Side-chain replacements in a minibinder against shikimate dehydrogenase

An arginine on a target helix distinguished this site: in the starting model it met both acidic and nonpolar side chains of the binder. The target was shikimate dehydrogenase (NADP(+)) from Hyphomicrobiales, and the binder was a 66-residue minibinder. None of the designs was made or assayed, so all structures and binding effects are predictions.

Target sequence: MNTKKINDFKLGVLGYPLSHTLSPNIHNYWLSNYKLNGIYEKVEVSPKDLKDFFSNNIMQYRGLNVTIPHKVDVFNYMDEVSDSAKVIGAINCITLSDNKLIGSNTDSDGFMQGLTNAYSSINFENKNALVIGAGGASRAIIHSLQMKSVRNISVTNRSQDRLQSLKQIFGNKISVIDWGSIYEQIKNFNLIINCTSLGMLGKDEINIDLSHQKEKSLVIDLVYNPLETRLIVEARKNYHDYLNGIPMLLNQAALSWVRWLAINPRITDELISNISNSIT

Starting binder sequence: MISKEESKRRIETVMKVFKELGYKVDNSDKRVQAVLDKYLDKPLTEEEFDEFVLELIEVYKELKKE

Predicted starting complex, target first:
């Protein structure tokens, strides 16, 4: 019976289920490209087994990404939580440092790094932003916009309960827009960000008319499956700037590597192509 | 080649990340400034940026022990 070689370190993504995650594709590309003797694996742990995992299994990992459904519950197991993760109310990154578990959130900075890499001359102080959605992604995006002193941040969501929860978190820093009025008010926004699953393959669409915008807008859809959502097509047809969810996906993963390995991994054209092709 | 502007953004991000990890850092410390002076305000190769990250974390680790 052959003995397997011992890896120098273990990484993974904690969630349930994990059949659709692209994180292993991204991180295994980098492990190979940087010739590191590590492993990045799927760590499927149901909500019922989460406590047992943190009691018995967590210490074998140098770091973990965290996805649905655990981003909130893992707060209970952290020794320290970054200020940004506290504001966002979600942890997507756990780092083992000096035998302590440090919870952080790479979605907010990953979004902003992806955005500013694509649009390096953007002036945030003149943006009237509309954020569509009231979940964890929306909180991360709002946080990143506040750190850039965006002029106005307006938020809308189909569910009023989630929208009220968001208002409690951010207070006077955001304005709430009724879902039913979005189509009449959309012309007033020059930065529009979809943080919902609307427009994703198999989900309802967002039907927004962008032909009457008061000025050229930047339209961002965090959906990346499909790579071109109806919202992105609408932006392109009306000569707006646009960005899909791939830059955020890759940059949030890269920021995890800085925490775990002190390496800023390269987001190459090959990686972008490989990830994009795996979706289409 | 990473442009001067992109290098600055990446450097600032790395410093923010290390603060989040609990490295208490006085960025005016002469050892931190020596690393920054070597890499700041110029375009970098990817290899040079990788060297920056390693040099910075080692200085931060030494400062944490003090």
């Amino acid at each position: 019976m052959n003995t397997k070689k011992i890896n120098d370190f273990k990484l993974g993504v904690l969630g349930y289920p994990l059949s659709h995650t692209l994180s292993p594709n991204i991180h295994n590309y980098w492990l190979s490209n940087y010739k590191l003797n590590g492993i990045y694996e799927k760590v499927e742990v149901s909500p019922k087994d989460l406590k047992d995992f943190f009691s018995n299994n967590i210490m074998q990992y140098r770091g973990l990404n965290v996805t649905i459904p655990h981003k909130v519950d893992v707060f209970n197991y952290m020794d320290e939580v970054s200020d940004s993760a506290k504001v966002i109310g979600a942890i997507n990154c756990i780092t083992l440092s000096d035998n302590k578990l440090i919870g952080s959130n790479t979605d907010s900075d990953g979004f902003m790094q992806g955005l500013t890499n694509a649009y390096s001359s953007i002036n945030f102080e003149n943006k009237n932003a509309l954020v569509i959605g009231a979940g964890g992604a929306s909180r991360a995006i709002i946080h990143s916009l506040q750190m850039k002193s965006v002029r106005n941040i307006s938020v809308t969501n189909r569910s009023q309960d989630r929208l009220q929860s968001l208002k409690q978190i951010f207070g006077n820093k955001i304005s709430v827009i009724d879902w039913g009025s979005i189509y009449e008010q959309i012309k007033n926004f020059n930065l529009i960000i979809n943080c919902t699953s609307l427009g994703m393959l198999g989900k309802d669409e967002i039907n927004i008319d962008l032909s009457h915008q008061k000025e050229k807008s930047l339209v961002i859809d965090l959906v990346y499956n499909p790579l071109e959502t109806r919202l992105i097509v609408e932006a392109r047809k009306n000569y707006h700037d646009y960005l899909n969810g791939i830059p955020m996906l890759l940059n949030q993963a890269a920021l995890s590597w800085v925490r775990w390995l002190a390496i800023n991994p390269r987001i190459t054209d090959e990686l972008i192509s490989n990830i994009s092709n795996s979706i289409t | 080649m990473i442009s001067k502007e992109e290098s600055k953004r990446r450097i600032e991000t790395v410093m923010k990340v290390f603060k989040e990890l609990g490295y208490k850092v006085d960025n005016s410390d002469k050892r931190v400034q020596a690393v920054l002076d070597k890499y700041l305000d110029k375009p970098l190769t990817e290899e040079e940026f990788d060297e920056f990250v390693l040099e910075l974390i080692e200085v931060y680790k030494e400062l944490k022990k003090e």

That arginine, R259, lay against V17 and L21 of binder helix 1 and formed a salt bridge with binder E20. Binder helix 3 ran beside the target loop from A262 to R266. Each variant was built on the incumbent, the best design at that point.

(1) I57→L, in binder helix 3, raised predicted affinity and gave a new incumbent. Both isomers only grazed target A262. Elsewhere, binder V14 settled against target V258 and binder L21 against target I102, while binder D50 lost its salt bridge to target R266. The benefit may have come indirectly, through better seating of helix 1.

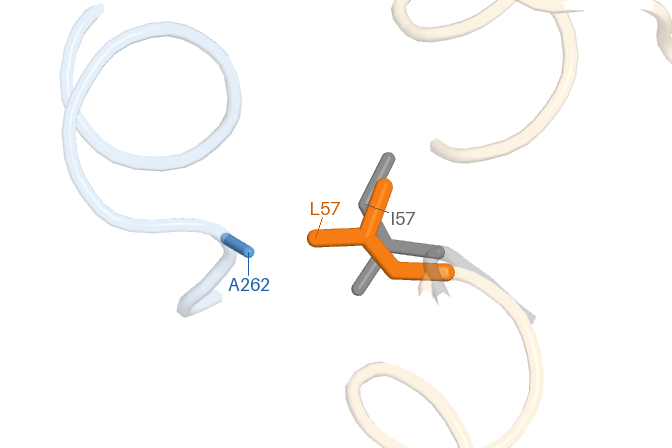
I57→L beside target A262, with the old side chain in gray, the new one in orange and the target in blue. The close-ups each come from a single predicted structure, whose polar contacts are dashed; the text follows the consensus of the predictions, so the two can differ.

(2) With K16→E and V17→L in helix 1, predicted affinity fell sharply. In the incumbent, K16 paired with target D109, and V17 rested on target V258 and R259. The variant could not be placed reliably on the target. Repulsion from D109 or crowding by the larger leucine could have been responsible, but the two were not separated.

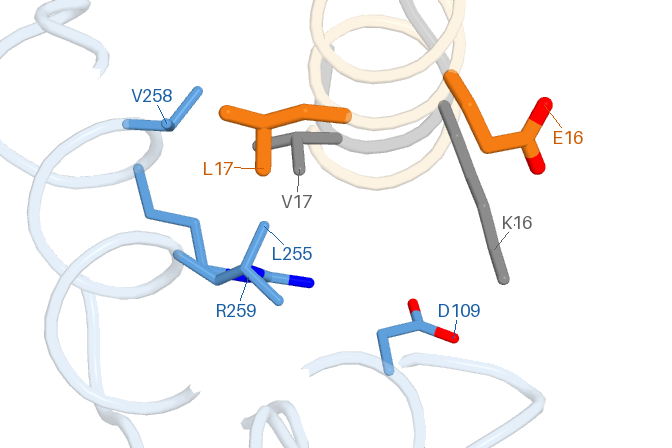
K16→E and V17→L laid onto the earlier design's pose, with target D109, L255, V258 and R259.

(3) The helix 3 pair L54→V and K64→A was expected to hurt binding greatly. L54 had lightly touched target A262, and K64 had formed a salt bridge with target D98. No dependable binding arrangement emerged for the variant. Loss of the charge and valine's weaker preference for helices were both possible causes.

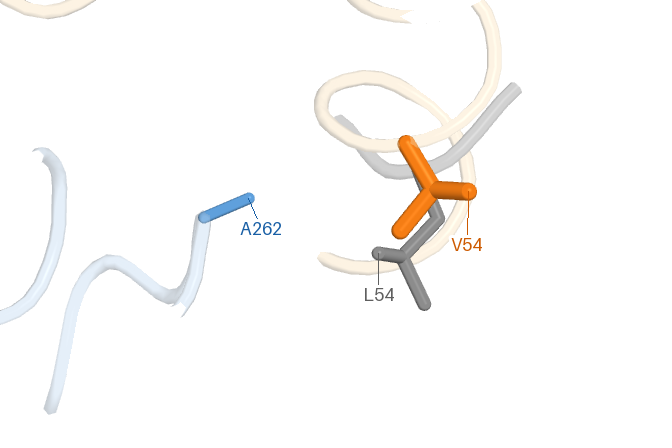
L54→V, shown with target A262.

(4) Predicted affinity fell when F49→V was combined with K64→M, both in helix 3. F49 had brushed target N264 and K64 had paired with target D98, whereas neither new side chain held a lasting contact. Valine's shorter reach or methionine's lack of charge may have accounted for the decline.

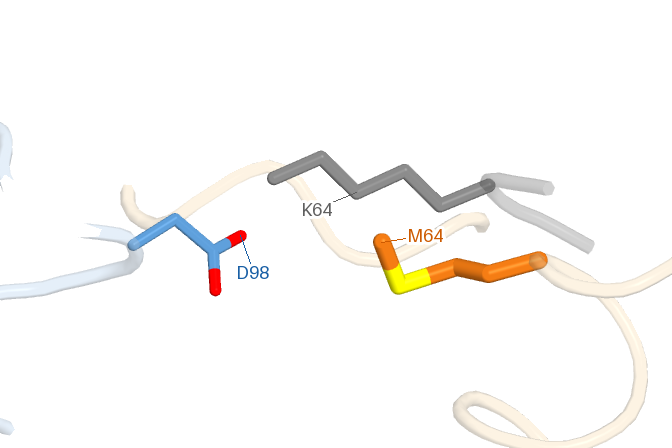
K64→M, shown with target D98.

(5) F49→Y and L54→K, in helix 3, were together expected to help, and both were carried forward. Tyrosine skimmed target N264 as phenylalanine had, and lysine gave up leucine's marginal contact with target A262. In helix 1, binder E20 gained a hydrogen bond to target S104. Contacts at the replaced positions did not explain the improvement.

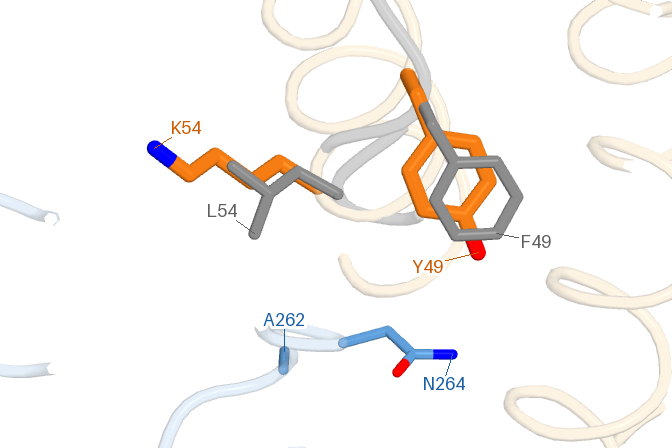
F49→Y and L54→K, with target A262 and N264.

(6) R9→E in helix 1 and D50→Q in helix 3 raised predicted affinity, and the variant became the incumbent. Position 9 lost a faint contact with target N117. Where D50 had only grazed target Y34, Q50 lay against target I263 and hydrogen-bonded to the backbone of N264, suggesting that a longer, neutral amide suited this loop. Binder R10 also gained hydrogen bonds to target N264, and binder V14 came to rest against it. The pair prevailed although binder E20, E46 and K64 lost their respective contacts with target S104, R266 and D98, so the K64 salt bridge appeared dispensable.

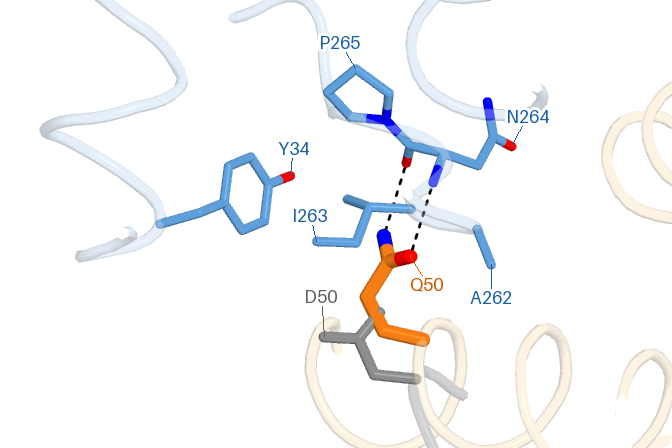
D50→Q, with target Y34 and A262 through P265.

(7) A large fall in predicted affinity followed E20→P and L21→K in helix 1. E20 had touched target S82 and paired with R259, while L21 had lain against target T95 and R259. The binder adopted a different pose, in which P20 held no stable contact and K21 just reached target D8. Proline can disrupt a helix, and lysine put a charge where a nonpolar side chain had fitted; either could have undone the original arrangement.

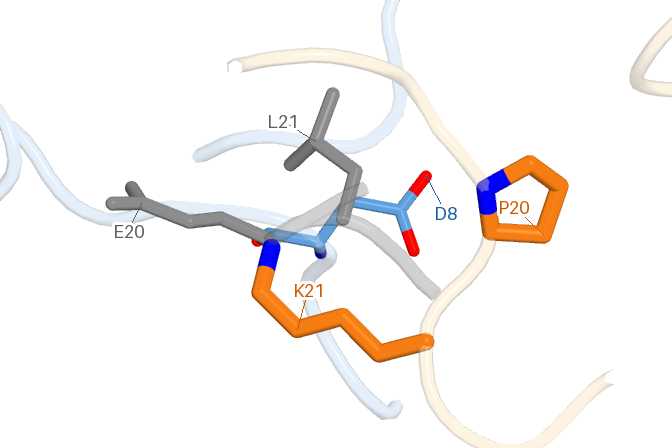
E20→P and L21→K with target D8, the old binder laid onto the new pose.

(8) L21→P in helix 1, together with K54→E in helix 3, lowered predicted affinity. Position 21 let go of target T95 and R259, and position 54 lost the light contacts with target L261, A262 and I263 that it had in the incumbent. The pose shifted: binder R10 gained a hydrogen bond to target Y34, and binder E20 left target S82. Proline plausibly removed packing and distorted the helix, although the charge reversal may have contributed.

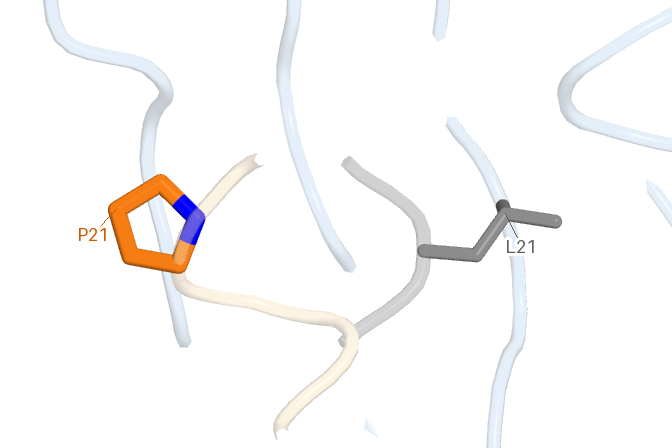
L21→P, with no target residue near enough to be drawn.

(9) L21→F alone was expected to hurt binding. The ring retained leucine's contacts with target T95 and R259 and also reached I102, so the contacts did not explain the loss. One possibility was that a rigid aromatic ring fitted this patch less comfortably than leucine.

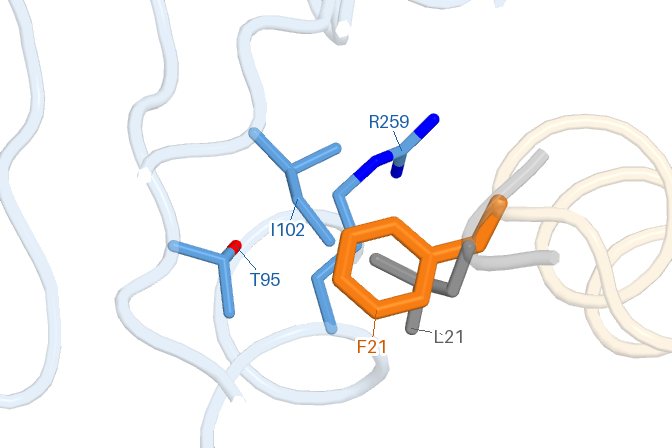
L21→F, with target T95, I102 and R259.

(10) Predicted affinity fell steeply with F18→E in helix 1. Phenylalanine had rested on target V258, whereas glutamate merely brushed A262. Binder V14 also lost contact with target V258 and N264, and binder R10 lost a hydrogen bond to N264. This single replacement suggested that nonpolar bulk at position 18 both covered V258 and held the neighbouring part of the helix in place.

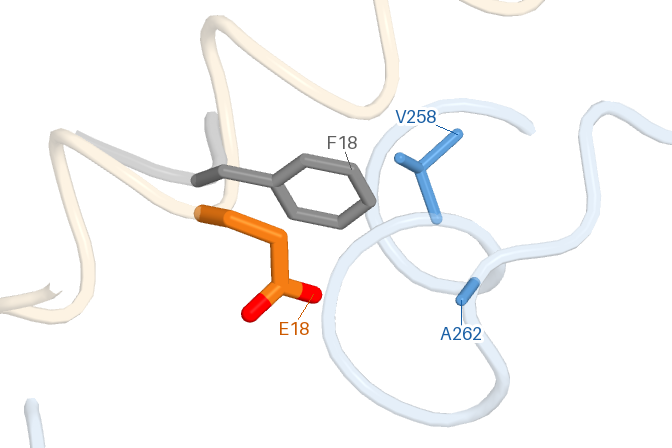
F18→E, with target V258 and A262.

(11) Combining V17→E in helix 1 with K54→H in helix 3 greatly lowered predicted affinity. E17 kept valine's contacts with target V258 and R259, added L255 and formed a salt bridge with R259, but it sat near the negative target D109. Binder E20 lost its own bridge to R259, and H54 lacked lysine's light contacts with the target loop. Hydrogen bonds from binder E46 to target Y34 and from binder Q50 to target N264 also disappeared. The new salt bridge seemed to displace an existing one while adding repulsion, though the effect of E17 was not isolated.

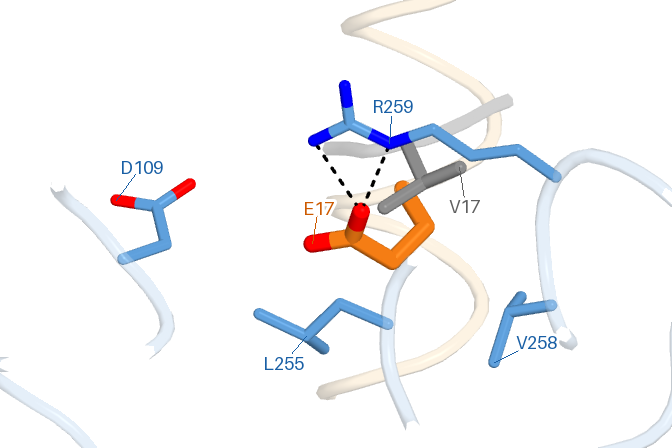
V17→E, with target D109, L255, V258 and R259.

(12) Predicted affinity rose with T13→S in helix 1 and Y49→E in helix 3, and both entered the incumbent. T13 had made only glancing contact with target Q113 and L255, while S13 hydrogen-bonded to Q113. E49 preserved tyrosine's hydrogen bond to target N264 and added a salt bridge to R266. Binder I2 and the backbone of L44 also engaged target R266, and binder R10 traded a hydrogen bond to target N264 for one to the P265 backbone. Better polar pairing at either position could have supplied the gain.

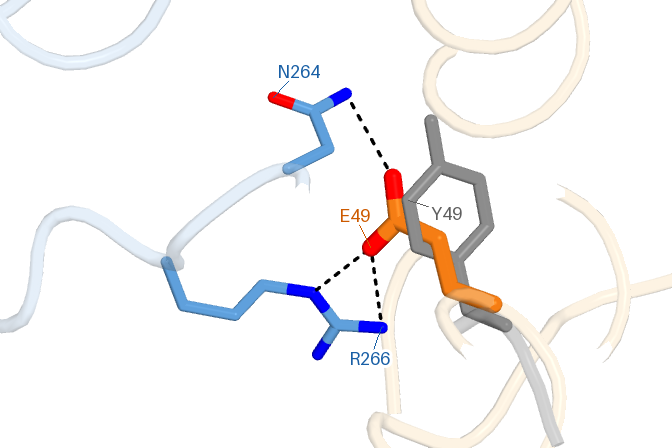
Y49→E, with target N264 and R266.

(13) K16→A in helix 1 left predicted affinity essentially unchanged, and the incumbent kept its lysine. K16 had lain against target D109 and formed a salt bridge with it, whereas alanine made no persistent contact. The bridge apparently added little, perhaps because pairing the charges scarcely repaid the cost of removing their water.

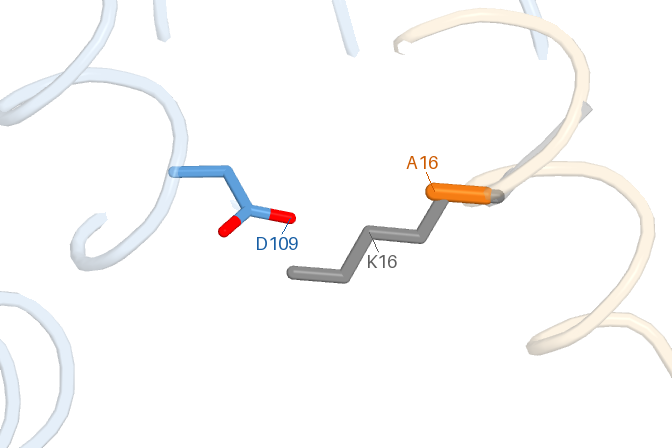
K16→A, shown with target D109.

(14) E20→N with L21→R, in helix 1, was expected to hurt severely. In the incumbent, E20 touched target S82, hydrogen-bonded to S84 and paired with R259, while L21 nestled against target T95, I102 and R259. The variant's position on the target was uncertain. Removing an acid and introducing a positive charge beside R259 probably spoiled both charge matching and nonpolar packing.

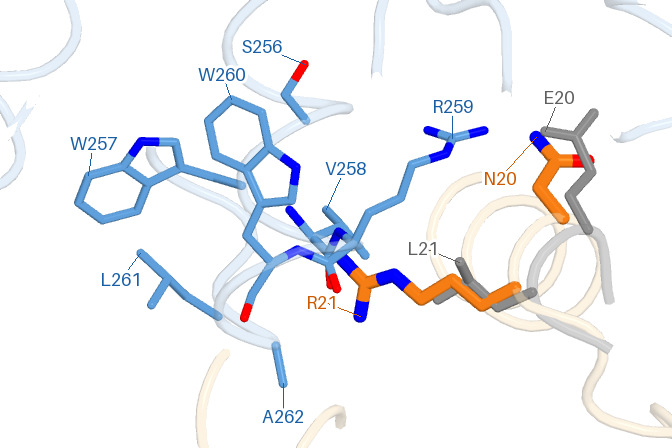
E20→N and L21→R laid onto the earlier design's pose, with target S256 through A262.

(15) Q50→Y and L57→A, in helix 3, produced a large drop in predicted affinity. Tyrosine lay against target Y34 and I263 but lacked glutamine's hydrogen bond to the N264 backbone. Alanine, like leucine, only skimmed target A262. Binder K54 gained a hydrogen bond to the target L261 backbone, but binder R10 and E20 lost theirs to target P265 and S84. The bulky ring or reduced support from position 57 may have unsettled the interface.

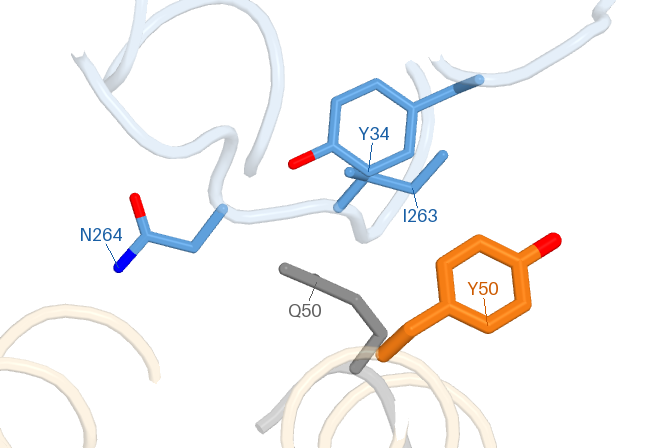
Q50→Y, with target Y34, I263 and N264.

(16) With E46→D and E49→K in helix 3, predicted affinity fell sharply. The shorter D46 formed a salt bridge with target R266 but lost glutamate's hydrogen bond to target Y34. K49 kept neither of glutamate's links to target N264 and R266. Binder I2 and R10 also lost contacts with this loop, and the return of the bridge from binder K64 to target D98 did not compensate. A positive charge near R266 was a plausible liability, as was the shorter reach at position 46.

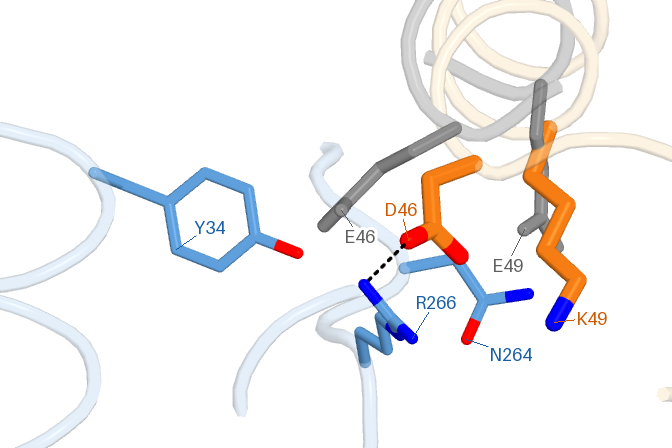
E46→D and E49→K, with target Y34, N264 and R266.

The best design was variant 12, which differed from the start by R9→E, T13→S, F49→E, D50→Q, L54→K and I57→L. Its predicted binding was far better than that of the starting design, and its interface was modelled with confidence.

Final binder sequence: MISKEESKERIESVMKVFKELGYKVDNSDKRVQAVLDKYLDKPLTEEEEQEFVKELLEVYKELKKE

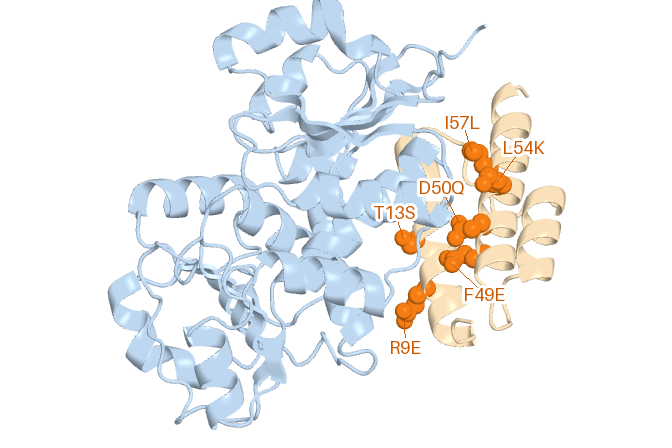
The final complex, with the target in pale blue, the binder in pale orange and the side chains that differ from the start as orange spheres.

Overall, the predictions favored a nonpolar face on binder helix 1, with V14, V17 and F18 over target V258, and L21 against target T95, I102 and R259. Single replacements supported phenylalanine over glutamate at position 18 and leucine over phenylalanine at position 21. Beside this face, the favored design had an acid at position 20 for target R259 and a small hydroxyl side chain at 13 for target Q113. On helix 3, it had glutamate at 46 for target Y34, glutamate at 49 for target N264 and R266, and glutamine at 50 for the target loop's backbone. These polar preferences rested on paired replacements, whereas leucine at 57 was favored over isoleucine on its own.

The predictions argued against charges at binder positions 17, 18 and 21, proline in helix 1, lysine at 49 and tyrosine at 50, though most of these were likewise tried in pairs. A salt bridge did not guarantee higher predicted affinity: the one from binder K16 to target D109 could be removed at little computed cost.